An antibody Fv against a thioesterase family protein

The starting design was an antibody Fv that sat across the strands and adjoining loops of a thioesterase family protein, engaging it with both heavy (HC) and light (LC) chains.

Target: MARLALTLPDCNLFSTELPVRIRDINYGQHLSNDALMAMLHEARMQWLQSQGFESELRIGDKGLIMADAAIVFGNEAFYGDVLRIRLGAAEISRASFELYYDVSQQTRTIAQAKTTMVAYDYQRQQICSLPPALRTALERQGLEK

Starting Fv: VH: QVQLQESGPGLVKPSETLSLTCTVSGFSLRSSEWHWVRQAPGKGLEWLGVILTKRLTAYNTPFTSRLTISVDTSKNQFSLKLSSVTAADTAVYYCARDDDDGLDHWGQGTLVTVSS VL: EIVLTQSPDFQSVTPKEKVTITCRASQSVDDDLHWYQQKPDQSPKLLIKHVSKLESGIPSRFSGSGSGTDFTLTINSLEAEDAATYYCQQSELMPYTFGQGTKLEIK

Backbone model:
């Protein structure tokens, strides 16, 4: 039996904190898998907005689609926990990149994830080059004050 | 340094499947886009398709029903299958890499002739 | 899809002359326009990437210019070894497309 494993890059692209809400809890009284996916999406959206982009659907006149996703679960999270989600980028190419998510509570790893994002022109319904402003944002990992 | 080499049968019968493999050395398949381009004798370059990350592919419109591009990461290879070939598919077939700087590395090309 | 139209299709030229080849796109390709040289029985070779950036190892007599839909490849002082077919290609939007080619011969 092969176990899924992720090797995360330095996740210094973006960081946010999101609370685990009561609606995020499954019957076993911990954070559900689908609620975790929604939190990853929220973190990605906040990063895009922090860079001045409107949404995944409107980065200038283009957007992003998700080609795949992988999640490795760690410790459980419960109602009232505040989770830190750190983003990192890797494998940046002409039309795609991998976005990594390090989900933690203090020093406990709650989950680690990856989504493969691909630039897409929704009006022309075709894969296109990464918008230059997005590429610049991805390449700013490790910003210092 | 990156090197690409096409391999496969040089002669294919009409209605059969053309199958080629591109072997990549000196670079991992993960971080680039891997393309197939062909050139009929005396004609210009025709883009066939690409495999982006892992399994996401895009094909030129005339080939969407006949073309399959796949990857074997364990062998650092990617492959082309073109089904139901006719004489019009006779061409030199190239594999190429795009690393956001145009198609910067090309294989040497392999002539595939479709003939009875 | 984006159609690239080159001009001229063919040109017979004298060494040391300046040669200009044009490429017109049916839609904007921003700066995702590249130029290739192909000599007989050889693979295409990338000359110029992103409109105007010379690929490593390409002589400075080659230059590119343009934006959006209108692009030009220039060879400032043609040498005999420049006899080849030249293609423009866009990578802004899939499917990738090539111009029909421009063949240069030496007189």
């Amino acid at each position: 039996m092969a176990r899924l494993a992720l090797t995360l890059p330095d996740c210094n692209l973006f960081s946010t904190e999101l609370p685990v809400r009561i609606r995020d809890i499954n019957y076993g009284q911990h954070l559900s898998n689908d609620a975790l996916m929604a939190m990853l999406h929220e973190a990605r959206m906040q990063w895009l907005q922090s860079q001045g982009f409107e949404s995944e659907l409107r980065i200038g006149d283009k957007g992003l689609i998700m080609a795949d996703a992988a999640i490795v679960f760690g410790n459980e999270a419960f109602y009232g926990d505040v989770l830190r989600i750190r983003l990192g980028a890797a494998e940046i190419s002409r039309a795609s990149f991998e976005l990594y998510y390090d989900v933690s509570q203090q020093t406990r790893t709650i989950a680690q994830a990856k989504t493969t994002m691909v630039a897409y022109d929704y009006q022309r319904q075709q894969i296109c080059s990464l918008p230059p402003a997005l590429r610049t944002a991805l390449e700013r990992q490790g910003l210092e004050k | 340094q990156v090197q690409l080499q096409e391999s496969g049968p040089g002669l294919v019968k009409p209605s059969e499947t053309l199958s080629l493999t591109c072997t990549v050395s000196g670079f991992s398949l993960r971080s680039s886009e891997w393309h197939w381009v062909r050139q009929a004798p005396g004609k210009g370059l025709e883009w066939l398709g690409v495999i982006l990350t892992k399994r996401l592919t895009a094909y030129n419109t005339p080939f969407t029903s006949r073309l399959t591009i796949s990857v074997d990461t364990s062998k650092n290879q990617f492959s082309l299958k073109l089904s139901s070939v006719t004489a019009a598919d006779t061409a030199v077939y190239y594999c190429a890499r795009d690393d956001d700087d145009g198609l910067d590395h090309w294989g040497q090309g392999t002539l595939v002739t479709v003939s009875s | 899809e984006i159609v690239l139209t080159q001009s001229p299709d063919f040109q017979s030229v004298t060494p040391k002359e300046k040669v200009t080849i044009t490429c017109r796109a049916s839609q904007s390709v921003d700066d995702d326009l590249h130029w290739y040289q192909q000599k007989p029985d050889q693979s295409p070779k990338l000359l110029i990437k992103h409109v105007s950036k010379l690929e490593s190892g390409i002589p400075s007599r080659f230059s590119g210019s343009g934006s959006g839909t209108d692009f030009t490849l220039t060879i400032n002082s043609l040498e005999a070894e420049d006899a080849a077919t030249y293609y423009c290609q866009q990578s802004e939007l899939m499917p990738y497309t090539f111009g029909q080619g421009t063949k240069l011969e030496i007189k």

All structures, and all verdicts on binding, came from computation rather than measurement. Numbering is sequential along each chain; binder residues carry HC or LC, and unprefixed residues are the target's.

HC Glu33 and HC Asp98 formed salt bridges with Arg94, while HC Asp100 and LC Tyr96 lay against it. CDR-H2 covered hydrophobic Ala67, Val118 and Ile127, and CDR-L3 paired backbone to backbone with Ile127 and Ser129. This design was the first reference, the running best against which replacements were compared.

Round 1 tried HC Glu33Gln/Leu52Val/Asp100Ile. The two acids had paired with Arg94 and Arg135, and the leucine had touched Ile127. The modelled interface deteriorated, and no reliable pose emerged. Neutralizing both acids near Arg94 at once may have contributed.

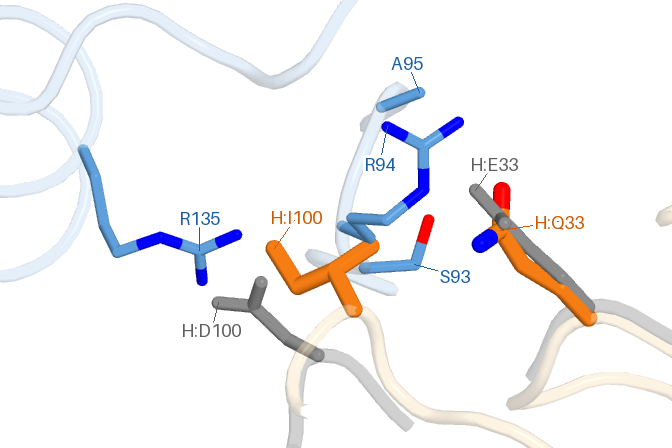
HC Asp100Ile/Glu33Gln overlaid on the earlier pose near Arg94 and Arg135, with old side chains gray, new ones orange and target residues blue. These views use one predicted model apiece and draw its polar contacts as dashes; a bond that most other predictions lack is treated as absent in the text.

In round 2, HC Leu52Val/LC Gln27Tyr altered a contact with Ile127 and a hydrogen bond to Arg124. The pair was predicted to destabilize the complex greatly. The Fv could not be placed with confidence, leaving the cause open.

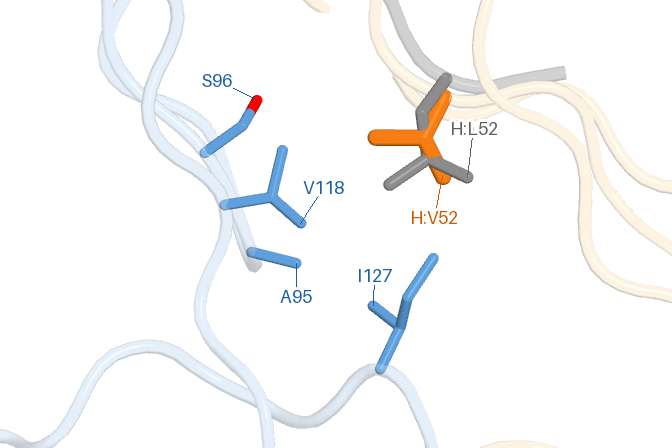
HC Leu52Val beside Ser96, Val118 and Ile127.

Round 3, HC Glu33Asp/LC Glu92Leu, changed the salt-bridge partners of Arg94 and Lys62. Predicted binding was about the same, and the reference stayed. In a shifted pose, the shorter acid had no stable contact and the leucine kept a backbone hydrogen bond to Ser129. New contacts, including a salt bridge from HC Lys54 to Asp68, perhaps offset the losses.

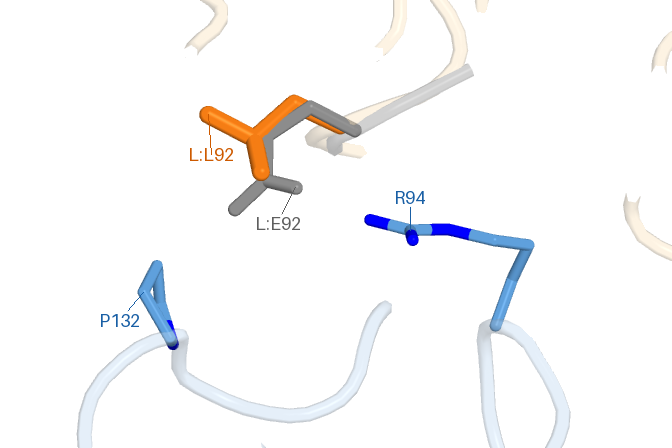
LC Glu92Leu with Arg94 and Pro132, the old binder overlaid on the new pose.

Round 4 combined HC Ser31Gly/LC Glu92Leu. The serine had grazed Glu91 and Ser93, while the glutamate had engaged Lys62 and Ser129. The modelled interface deteriorated sharply, with no dependable pose to explain the difference from round 3.

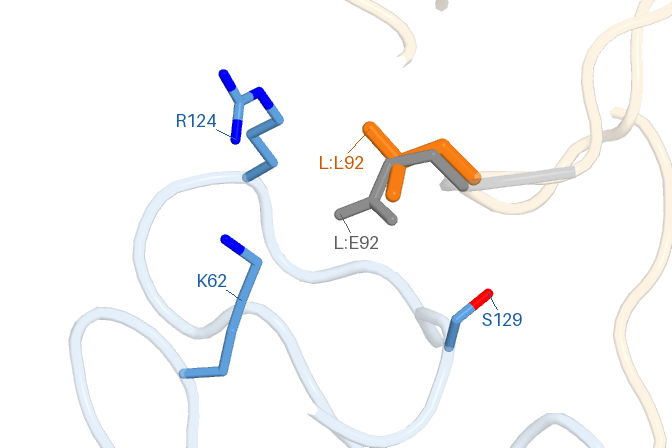
LC Glu92Leu near Lys62, Arg124 and Ser129.

HC Ala58Met/LC Leu93Glu followed in round 5, replacing an alanine that brushed Ile127 and a leucine resting against Arg124 and Gln126. A large destabilization was predicted, and the placement was uncertain. Glutamate may substitute poorly for nonpolar packing, even beside an arginine.

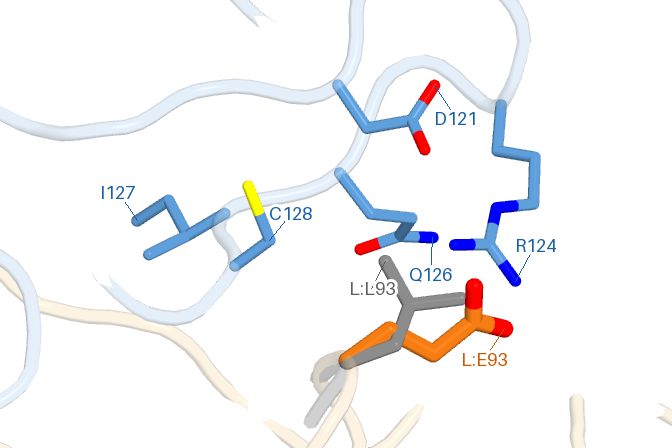
LC Leu93Glu overlaid on the earlier pose near Asp121, Arg124 and Gln126.

Round 6 made HC Asp100His/LC Glu92Leu/LC Leu93Gln, at residues that had bridged to Arg135, bridged to Lys62, and lain against Arg124 and Gln126, respectively. The modelled interface worsened. Without a settled pose, the three effects could not be separated.

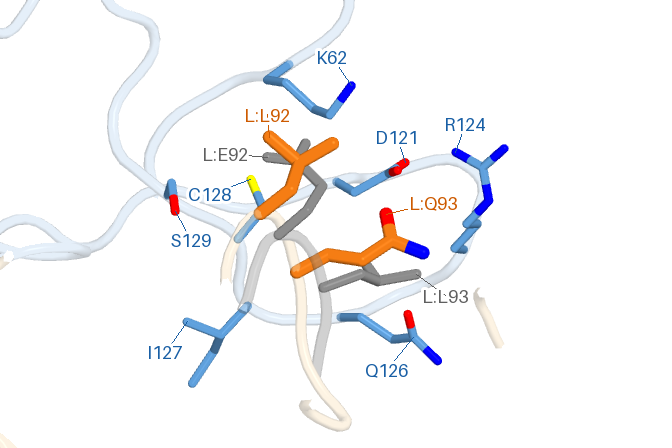
LC Leu93Gln/Glu92Leu with Lys62, Arg124, Gln126 and Ser129.

In round 7, HC Glu33Tyr/Asp98Gly replaced both salt-bridge partners of Arg94. This was predicted to destabilize the complex severely, and no convincing pose remained. The arginine probably needs some negative charge nearby.

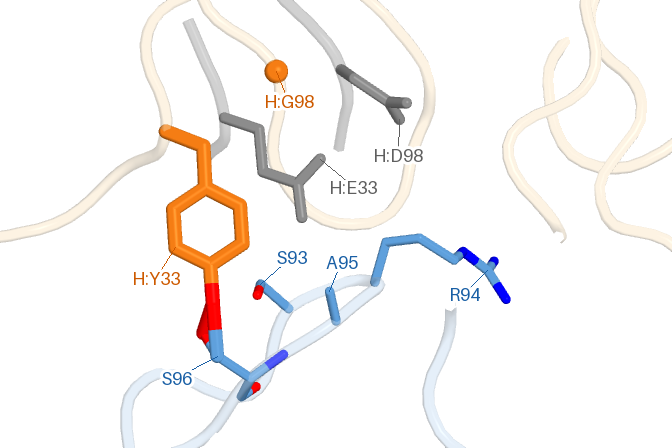
HC Glu33Tyr/Asp98Gly around Ser93, Arg94 and Ala95.

Round 8 tried HC Leu52Phe/Thr53Gln. The leucine had touched Ile127, and the threonine had skimmed Ser96 and Thr116. The modelled interface improved greatly, making this the reference. The phenylalanine lay on Ser96 and Val118, while the glutamine rested against Thr116 and hydrogen-bonded to Ser96 and the Glu91 backbone. LC Asp30 also gained a salt bridge to Lys62. Together, the larger side chains probably filled space over the strands.

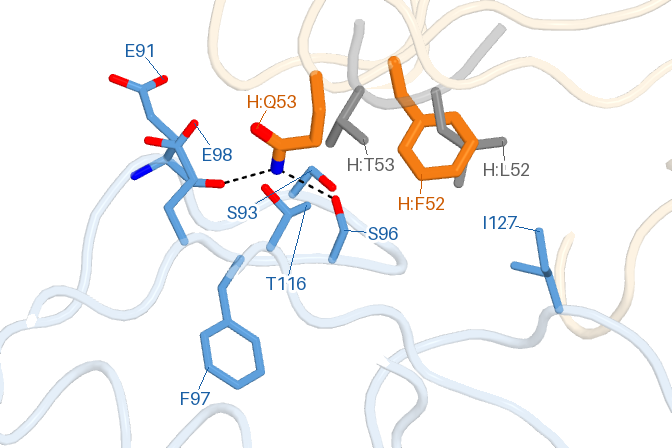
HC Thr53Gln/Leu52Phe with Glu91, Ser96, Thr116 and Ile127.

Round 9, HC Phe52Arg/HC Leu56Val/LC Tyr96Glu, changed the ring over Ser96 and Val118, a contact with Ala67, and a hydrogen-bond partner of Arg94. Predicted stability fell steeply, and the pose was unresolved. Placing a charge beside Val118 was one plausible cost.

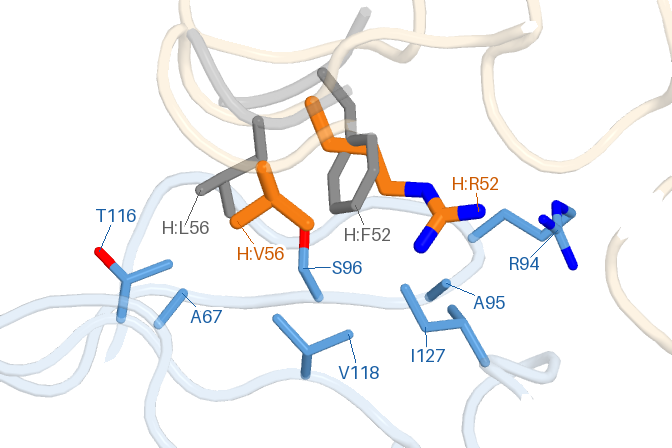
HC Phe52Arg/Leu56Val near Ala67, Ser96 and Val118.

Round 10 introduced HC Phe52Tyr/HC Gln53Ile/LC Asp32His, at the two residues covering Ser96 and an aspartate hydrogen-bonded to Ser129. The modelled interface deteriorated markedly, yielding no trustworthy pose. Isoleucine cannot make glutamine's side-chain hydrogen bonds, which may account for part of the loss.

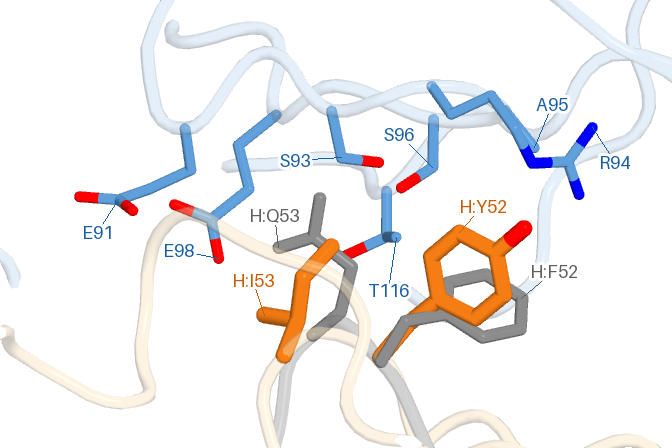
HC Gln53Ile/Phe52Tyr overlaid on the earlier pose near Glu91, Ser96 and Thr116.

In round 11 came HC Arg55Ser/Leu56Phe. The arginine had paired with Asp68, though close to the like charge of Lys114, and the leucine had touched Ala67. The complex was predicted to be much less stable. The phenylalanine reached Ala67, Val118 and Ile127, but the serine found no lasting partner and HC Glu33 lost hold of Ser93. The added packing apparently could not repay the lost polar contacts.

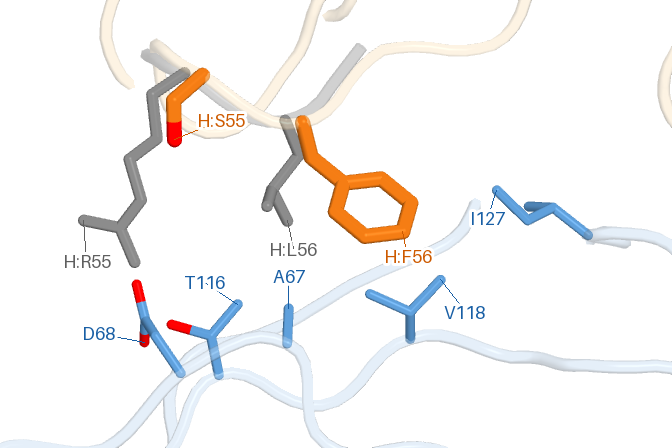
HC Leu56Phe/Arg55Ser with Ala67, Asp68, Val118 and Ile127.

Round 12 made HC Asp100Tyr/LC Ser91Asp/LC Tyr96Leu. All three old residues had contacted Arg94; the aspartate had also bridged to Arg135, and the serine backbone had bonded to Ser129. The modelled interface improved, and this became the reference. HC Tyr100 lay against Arg135, while LC Asp91 kept the backbone bonds and pressed against Arg94, which LC Leu96 hardly reached. HC Asp98 regained its salt bridge to Arg94, although LC Asp32 lost its bond to Ser129. Moving an acid to LC position 91 while offering Arg135 a ring may have suited both arginines.

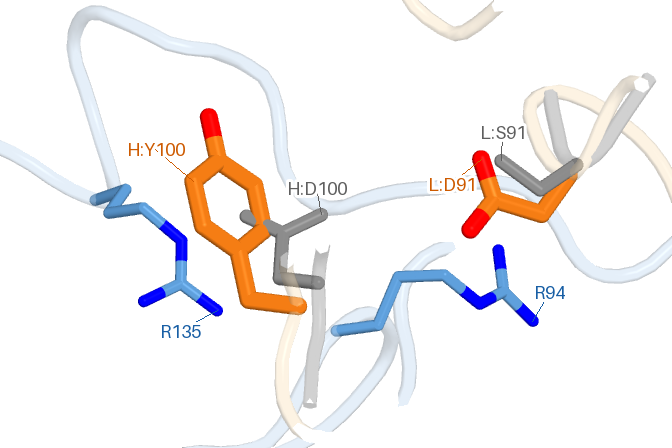
LC Ser91Asp/HC Asp100Tyr beside Arg94 and Arg135.

Round 13 tested HC Ser31Gly/Phe52Ile. The serine by now rested on Glu91 and bonded to it through the backbone, and the ring covered Ser96 and Val118. The replacements were predicted to destabilize the complex. Glycine kept the backbone bond, but isoleucine only grazed Ser93 and Ser96, and HC Gln53 lost its packing against Ser96. The missing ring was the likelier cause.

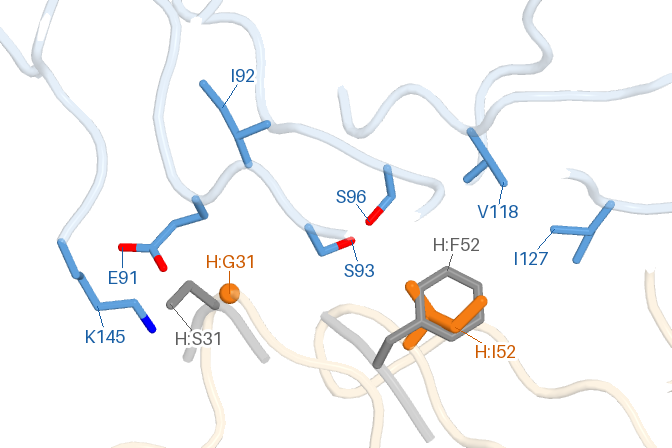
HC Ser31Gly/Phe52Ile with Glu91, Ser93, Ser96 and Val118.

Round 14, HC Ser31Asn/LC Asp91Ser/LC Leu93Asp, changed residues lying against Glu91, against Arg94, and across Asp121, Arg124 and Gln126, respectively. The modelled interface deteriorated badly. The pose shifted, both HC Asn31 and HC Arg30 were disengaged from Glu91, and LC Asp93 left the leucine's patch. As in round 5, an acid there may have been unwelcome, perhaps because of Asp121.

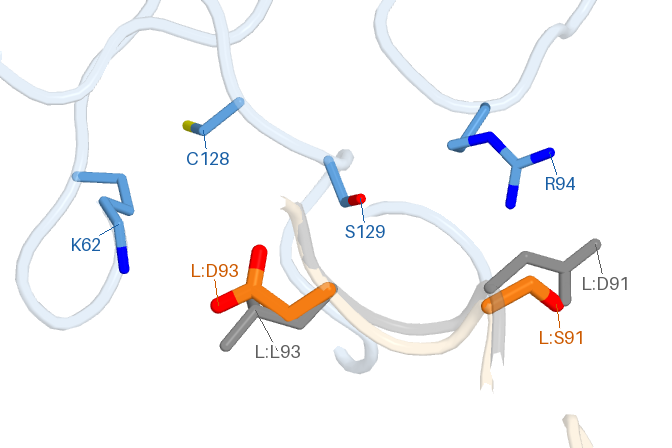
LC Leu93Asp/Asp91Ser with Lys62, Arg94 and Ser129, the old binder overlaid on the new pose.

Round 15 combined HC Ser31Gly/HC Asp99Lys/LC Asp91Ser. HC Ser31 had touched Glu91, HC Asp99 had lacked a consistent partner, and LC Asp91 had engaged Arg94 and Ser129. Predicted stability was essentially unchanged, so the reference stood. The lysine bonded to the backbones of Ile92 and Arg94, and the other two positions kept their backbone bonds. HC Glu33, however, lost contacts with Ser93 and the Arg94 backbone, possibly cancelling the gain.

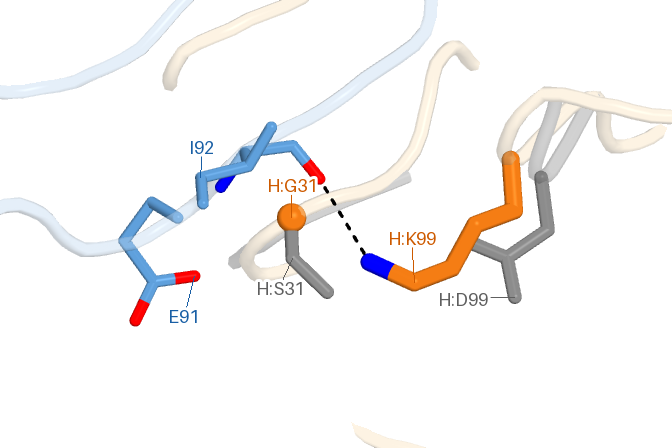
HC Ser31Gly/Asp99Lys near Glu91 and Ile92.

The best design was therefore that of round 12, carrying HC Leu52Phe/Thr53Gln/Asp100Tyr and LC Ser91Asp/Tyr96Leu. Its pose was confidently modelled, and its predicted binding was far better than at the start.

Final Fv: VH: QVQLQESGPGLVKPSETLSLTCTVSGFSLRSSEWHWVRQAPGKGLEWLGVIFQKRLTAYNTPFTSRLTISVDTSKNQFSLKLSSVTAADTAVYYCARDDYDGLDHWGQGTLVTVSS VL: EIVLTQSPDFQSVTPKEKVTITCRASQSVDDDLHWYQQKPDQSPKLLIKHVSKLESGIPSRFSGSGSGTDFTLTINSLEAEDAATYYCQQDELMPLTFGQGTKLEIK

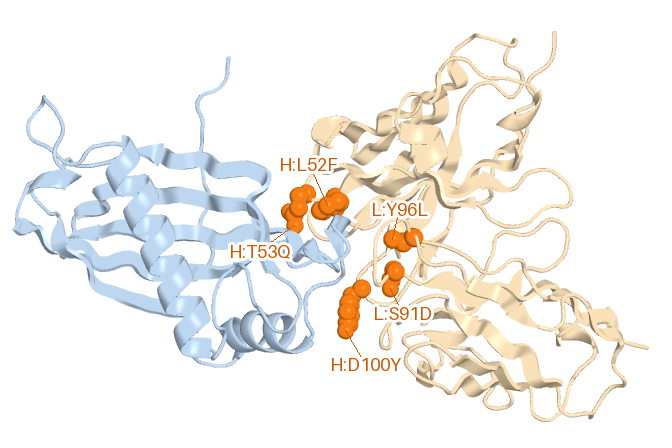
The final complex, with the target pale blue, the binder pale orange and side chains that differ from the start as orange spheres.

The predictions favor an acidic surround for Arg94, supplied by HC Glu33, HC Asp98 and LC Asp91, with an aromatic HC Tyr100 against Arg135. Over the strands they favor phenylalanine at HC 52, a long hydrogen-bonding side chain at HC 53, and a positive charge at HC 55 facing Asp68. In CDR-L3 they favor a nonpolar residue at LC 93, flanked by backbone pairing with Ile127 and Ser129. Because replacements always came in groups, these individual preferences are inferences. On that evidence, the changes to avoid are stripping Arg94 of its acidic partners, putting a small branched or charged residue at HC 52, trading the Asp68 salt bridge for hydrophobic bulk, and placing an acid at LC 93.